# Fitting a helical minibinder to DarP

How does a small protein cover a greasy patch while satisfying the charges around it? That is the problem posed by the dual-action ribosomal maturation protein DarP from an unclassified Ferrovum, where leucine, valine and alanine lie beside arginines and acids. Our binder has 82 residues. Every structure and binding outcome here is a computer prediction, never a measurement.

Target: MSLDEPISKSQRKREMHDLQALGEALSQLSQDKIKHLALPETLEKALLDVKTFKAHGAIRRQLQYIGKLMREVDPEPLIAYLDQLKGVSREAVALQHLAEQWRQKIIEDIRQLDQFCEAHPEADRTQLRQLAMNAIKEHQAQKPPRSFRQLYRLILEQLTQHTIHIDHDDQN

Starting binder: SKKEFEEAFSELMDEVFEYLDKIDDLTDGEAEDMMDELKSDYKEVKDLFENDGVDSKLLQKYFIKAIIFFNLAKKEYEELRQ

Here is the predicted structure of the unmutated complex.
Amino acid sequence: MSLDEPISKSQRKREMHDLQALGEALSQLSQDKIKHLALPETLEKALLDVKTFKAHGAIRRQLQYIGKLMREVDPEPLIAYLDQLKGVSREAVALQHLAEQWRQKIIEDIRQLDQFCEAHPEADRTQLRQLAMNAIKEHQAQKPPRSFRQLYRLILEQLTQHTIHIDHDDQN
Amino acid sequence: SKKEFEEAFSELMDEVFEYLDKIDDLTDGEAEDMMDELKSDYKEVKDLFENDGVDSKLLQKYFIKAIIFFNLAKKEYEELRQ
């Protein structure tokens, strides 16, 4: 209930800057994602057009124009969408880093595979062990790192499947 | 919305499968196991959409997995193509 202060010139400038920043963030989305937002045609076209500009001055002017067009839309659903994408991206990066850490630990000490397989009982221990041993041989022989990449793929599959399984348990 | 999620997920999975097919062509089938795994995920997500009571957290986890494997498949294809 501490409510209505008149909007100051400084506050109005910050709100405009926030909308310009939001418009810039939307312009960095892929073309398909922009089209799925169901934005007004003028705004959608402006967002897609800026992707084709090469001169920094033209890009800057287009982003300012996009910021003005953003006044005509409700920003809250768009902010929520971008926040969700950022959360999804952070989780994806964390899982990729965790998979890299497990691969490195297993290659450095094959006994680490026992700990991984305890946490991931559906993992094929025999296949993972063979891939780890082959990855070591590939590195020593300076061969293309096929088993090194495939070991990562399988670890990542187990980690991502584990997050899916945990989510089922959280529902209950 | 539910329809928008389904369309986005299907588009992403189509792109993943395109890259995996290209990898299989260059590597004589090295992506086959990953492709089978992701086809099973795709079917599971489709089944979830056909049943009422879809859990948005579960669907988000499938979407995160799809993003991860899209990025991986694209990167591996680009490295093999060189």

The binder's helix 3 lies across the target's V88, A92, L95 and L156, while binder acids E30 and E76 reach target arginines. Each candidate adds mutations to the baseline, the best design so far, initially the starting binder.

## Helix 3 and its neighbours

Q: Does the candidate with I68F and L80W gain or lose predicted affinity?

A: It loses heavily. Both positions lie in helix 3, where I68 packs against target A92, L95, Q96 and L156, and L80 grazes target R149. No reliable pose emerges; phenylalanine may be too bulky for that space.

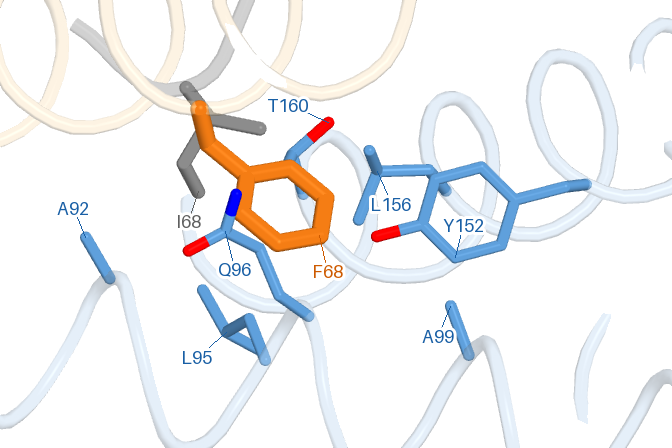
I68F laid onto the earlier pose near target A92, L95 and L156, with the old side chain gray, the new orange and target residues blue. Here and below, any dashes link polar atoms that lie close in one sampled model; a bond that most other predictions lack is treated as absent in the text.

Q: What do E11Y, L58M, I64Y and E76W do to complex formation?

A: It is predicted to be strongly disfavoured. The candidate cannot be placed with confidence. Tyrosine may crowd I64's seat on target V88, E91 and A92, and tryptophan cannot keep E76's salt bridge to target R153.

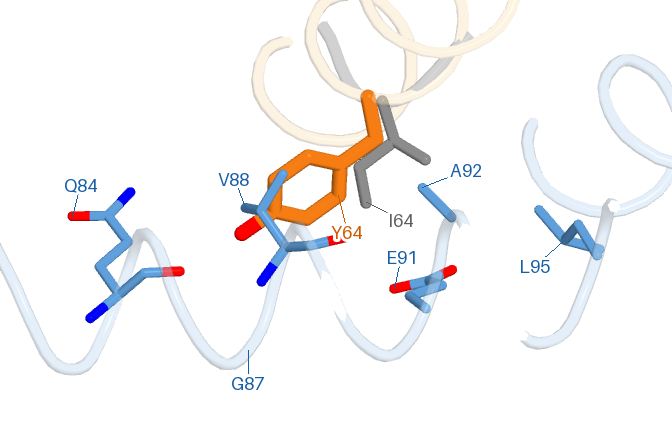
I64Y overlaid on the earlier pose, near target V88, E91 and A92.

Q: How does E37F with I68Q rank against the baseline?

A: Far below it in predicted binding, with no dependable pose. E37, in helix 2, only brushes target E157 and Q161, so the likelier problem is a polar amide in I68's largely hydrophobic surroundings.

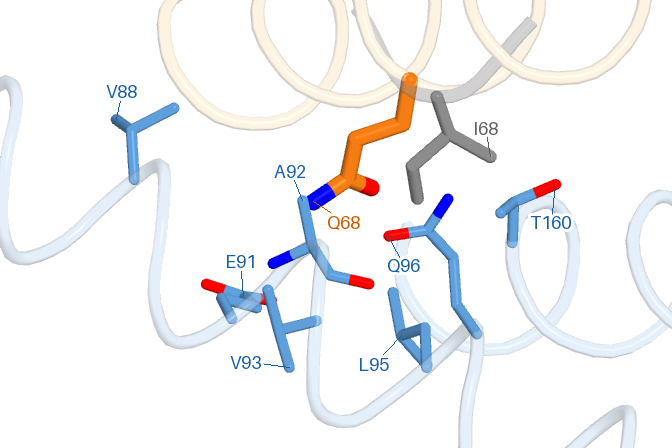
I68Q overlaid on the earlier pose, near target A92, L95 and Q96.

Q: Do A31G, L58R, Q60R and I64V favour or disfavour the complex?

A: They strongly disfavour it in the prediction, leaving its geometry uncertain. Valine shortens the side chain resting on target V88 and A92, and glycine may weaken helix 2, but the mutations' effects cannot be separated.

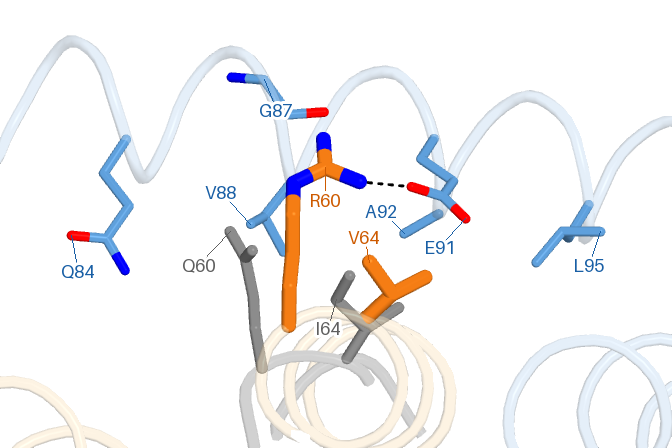
I64V and Q60R near target V88, E91 and A92.

Q: Could K61R with E79H give a tighter hold?

A: No, a much looser one is predicted. In helix 3, K61 pairs with target E91 and lies along T163, I164 and D167; E79 has no steady partner. Arginine keeps the charge, so these contacts do not readily explain why no clear pose remains.

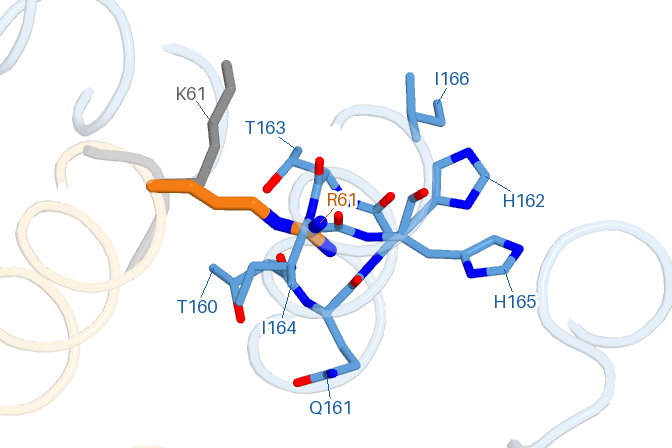
K61R overlaid on the earlier pose, near target T163 and I164.

## The rim and the central patch

Q: Does affinity rise or fall with E11D and L58K?

A: Predicted affinity rises. In helix 1, the shorter D11 no longer sits close to target D32, plausibly easing repulsion between acids. In helix 3, K58 keeps leucine's contact with target I164 but drops H168. Both mutations enter the baseline.

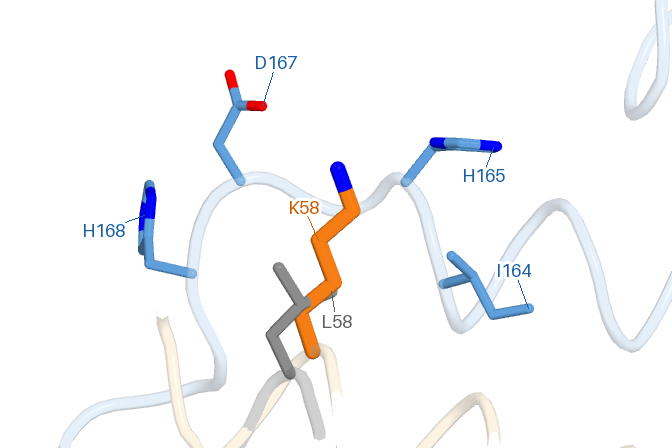
L58K beside target I164, D167 and H168.

Q: What happens to complex formation with D41S and I64V?

A: It is predicted to be much less favourable, without a trustworthy pose. D41, in helix 2, scarcely reaches target Q161, so suspicion falls on valine, one carbon short of isoleucine against target V88 and A92.

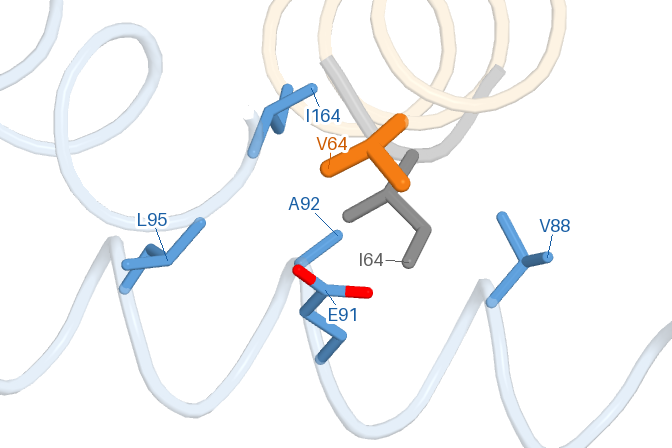
I64V near target V88, E91 and A92.

Q: Where do Y19F, K58L, I64T and I68V place a candidate?

A: Far below the baseline in modelled binding, with its placement unresolved. Y19, in helix 1, has no steady contact, and K58L undoes an accepted mutation. Threonine brings a hydroxyl to I64's hydrophobic seat, a plausible but unproven cause.

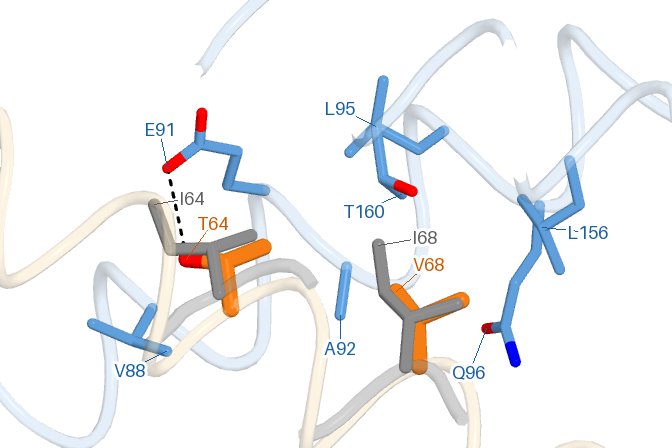
I68V and I64T near target V88, A92, L95 and L156.

Q: Is the complex favoured or disfavoured by E30W, Q60N, Y62Q and E76D?

A: Strongly disfavoured, says the prediction, and no convincing pose appears. Tryptophan cannot make the salt bridges from E30, in helix 2, to target R146 and R149, while aspartate shortens E76's reach toward target R153. Lost charge pairing may be responsible.

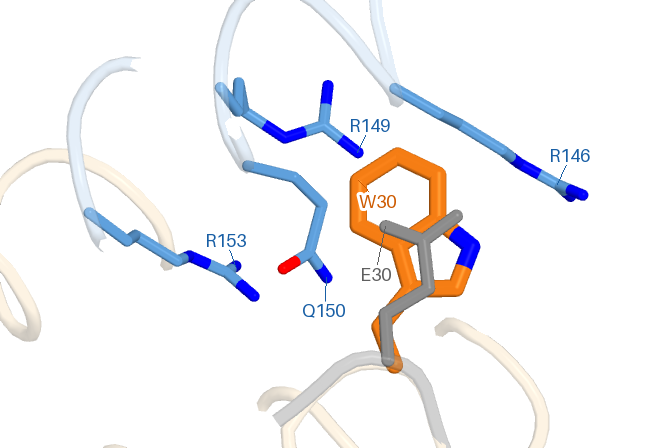
E30W overlaid on the earlier pose, near target R146, R149 and R153.

Q: Might E4F with I68A tighten the hold?

A: Yes, a tighter hold is predicted. In helix 1, E4 has no steady partner, whereas F4 packs on target L37, P77, L78 and Y81. A68 keeps target A92 and L156 but gives up L95 and Q96. Binder F5 and A8 gain contacts, and E30 forms a salt bridge with target R153. Perhaps alanine lets the helices settle differently, though neither mutation is tested alone. Both are carried forward.

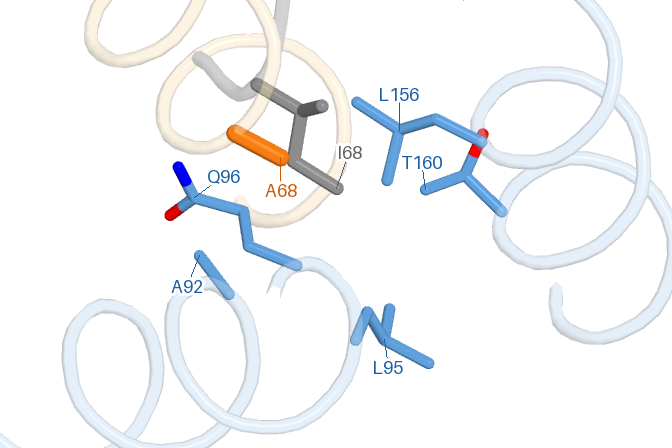
I68A near target A92, L95, Q96 and L156.

## Helix 1 and the length of helix 3

Q: Is affinity gained or lost with E7D and D41I?

A: Predicted affinity is lost. In helix 1, E7 packs on target H36, which the shorter aspartate only skims, and I41 finds no steady partner. Binder F4 also loses target P77 and L78, and binder A8 loses target Y81.

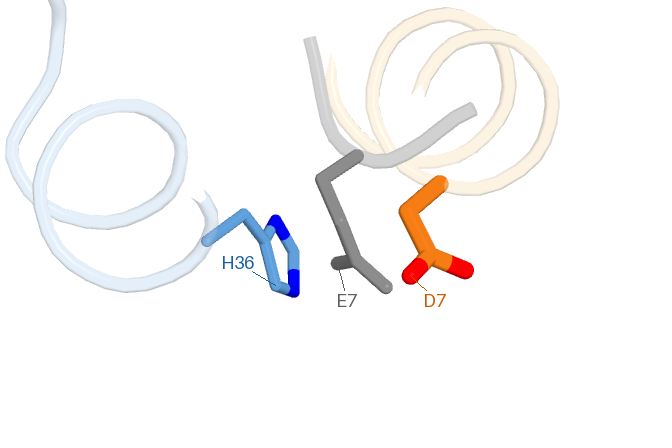
E7D beside target H36.

Q: How do D11E and A68V affect complex formation?

A: They are predicted to leave it about the same, so the baseline stands. V68 regains target L95 and Q96, while E11 again crowds target D32; the effects may cancel. F4 and A8 lose the same contacts as in the previous candidate, so those losses alone probably do not explain its decline.

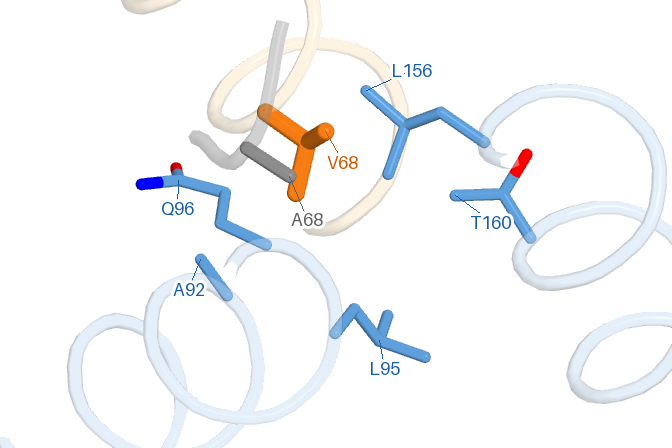
A68V near target A92, L95, Q96 and L156.

Q: How does a candidate with K61R, Y62I, A68G and E76Q compare?

A: Its predicted binding ranks far below the baseline, and its pose is uncertain. All these positions lie in helix 3. Glycine removes the methyl touching target A92 and L156, and glutamine removes the charge paired with target R153; either could matter.

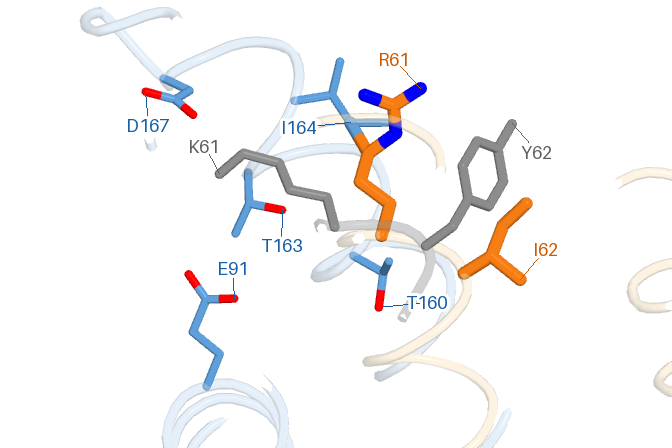
K61R and Y62I near target T163, I164 and D167.

Q: Do E7N and K61N favour the complex?

A: They are predicted to disfavour it greatly. N7 hydrogen-bonds to the backbone of target H36, and N61 to target D167 and the T163 backbone. But K61's salt bridge to D167 disappears, as does binder L72's packing on target L156. Neutral hydrogen bonds apparently fail to compensate.

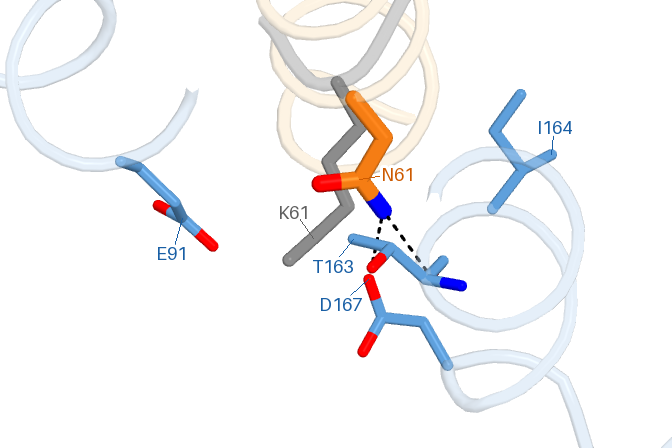
K61N near target T163, I164 and D167.

Q: Could A8V with F69L grip more tightly?

A: No, the predicted grip is far looser, with no credible pose. Valine adds bulk where A8 meets target Y81, and leucine removes the helix 3 ring lying on target L156 and E157. Either may spoil the fit.

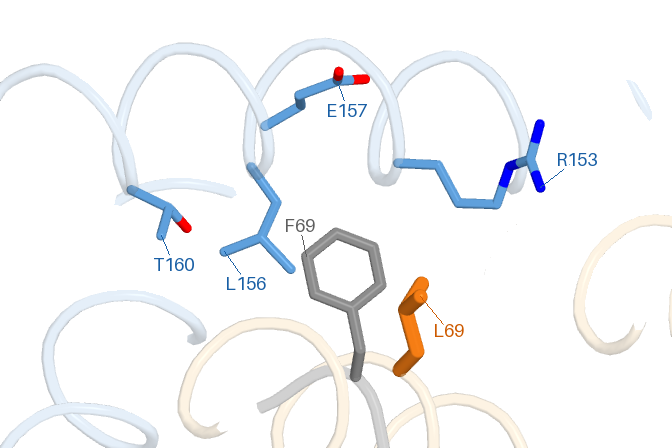
F69L near target L156 and E157.

Q: Do E15K, E37Q, Q60R and Y62K raise or lower affinity?

A: They raise predicted affinity greatly. Q37 removes an acid from beside target E157, and K15, in helix 1, has no steady contact. In helix 3, R60 still packs on target V88, while K62 leaves target I164 and just brushes H162. The binder shifts: its F4 loses target L37, P77 and L78, and its D24 gains salt bridges to target R146 and R149. Making this acidic binder less negative may permit the new seating, but no single mutation can take credit. All join the baseline.

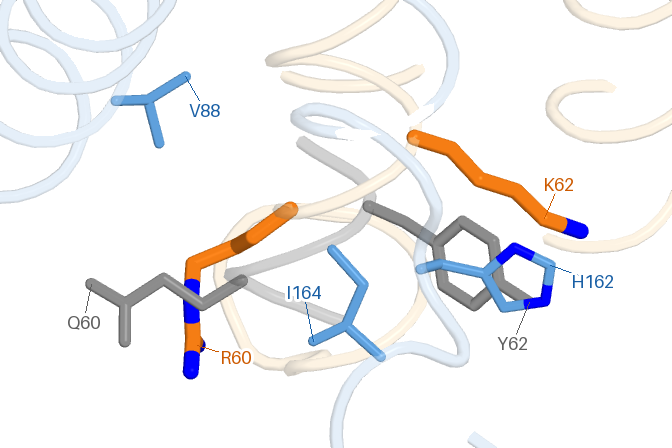
Q60R and Y62K near target V88, H162 and I164.

Q: What follows for complex formation from D47E and F69N?

A: It is predicted to be disfavoured. In helix 2, E47 keeps aspartate's contact with target S30, though binder E50 loses target L29. N69 merely grazes target R153 and L156, suggesting that a small amide cannot replace the ring's packing.

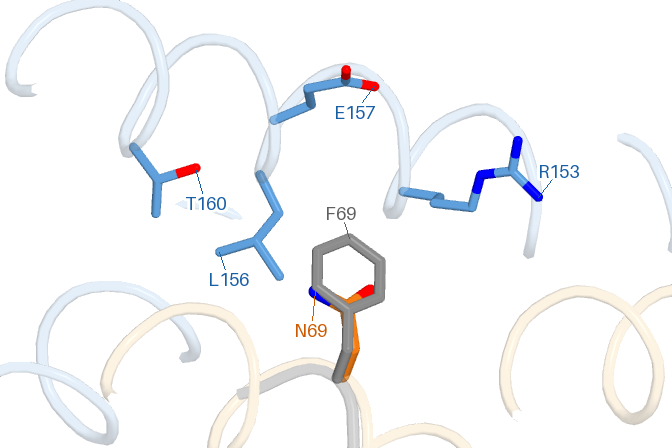
F69N near target R153, L156 and E157.

## What DarP wants from a binder

The best design carries E4F, E11D, E15K, E37Q, L58K, Q60R, Y62K and I68A. Its predicted binding is far better than the starting binder's, and its modelled interface is confident.

Final binder: SKKFFEEAFSDLMDKVFEYLDKIDDLTDGEAEDMMDQLKSDYKEVKDLFENDGVDSKKLRKKFIKAIAFFNLAKKEYEELRQ

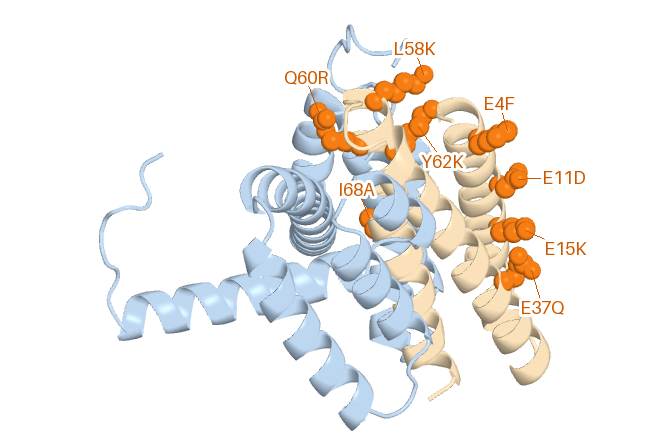
The final complex, with the target pale blue, the binder pale orange and side chains that differ from the start as orange spheres.

The predictions favour a hydrophobic core: binder F49, F63, I64 and I67 around target V88, F69 on target L156 and E157, and L72 on target Y152. Every candidate replacing I64 or F69 fares worse, though always with other mutations present. Position 68 appears to suit alanine and can tolerate valine.

Around that core, they favour acids at binder 24, 25 and 76, facing target R146 and R149, and hydrogen bonds from binder E50, N51 and N71. They lean toward keeping lysine at 61, although it makes no steady contact in the final pose. Avoid bulky, polar or glycine residues at 68, binder acids close to target D32 or E157, and removing the charge at 76.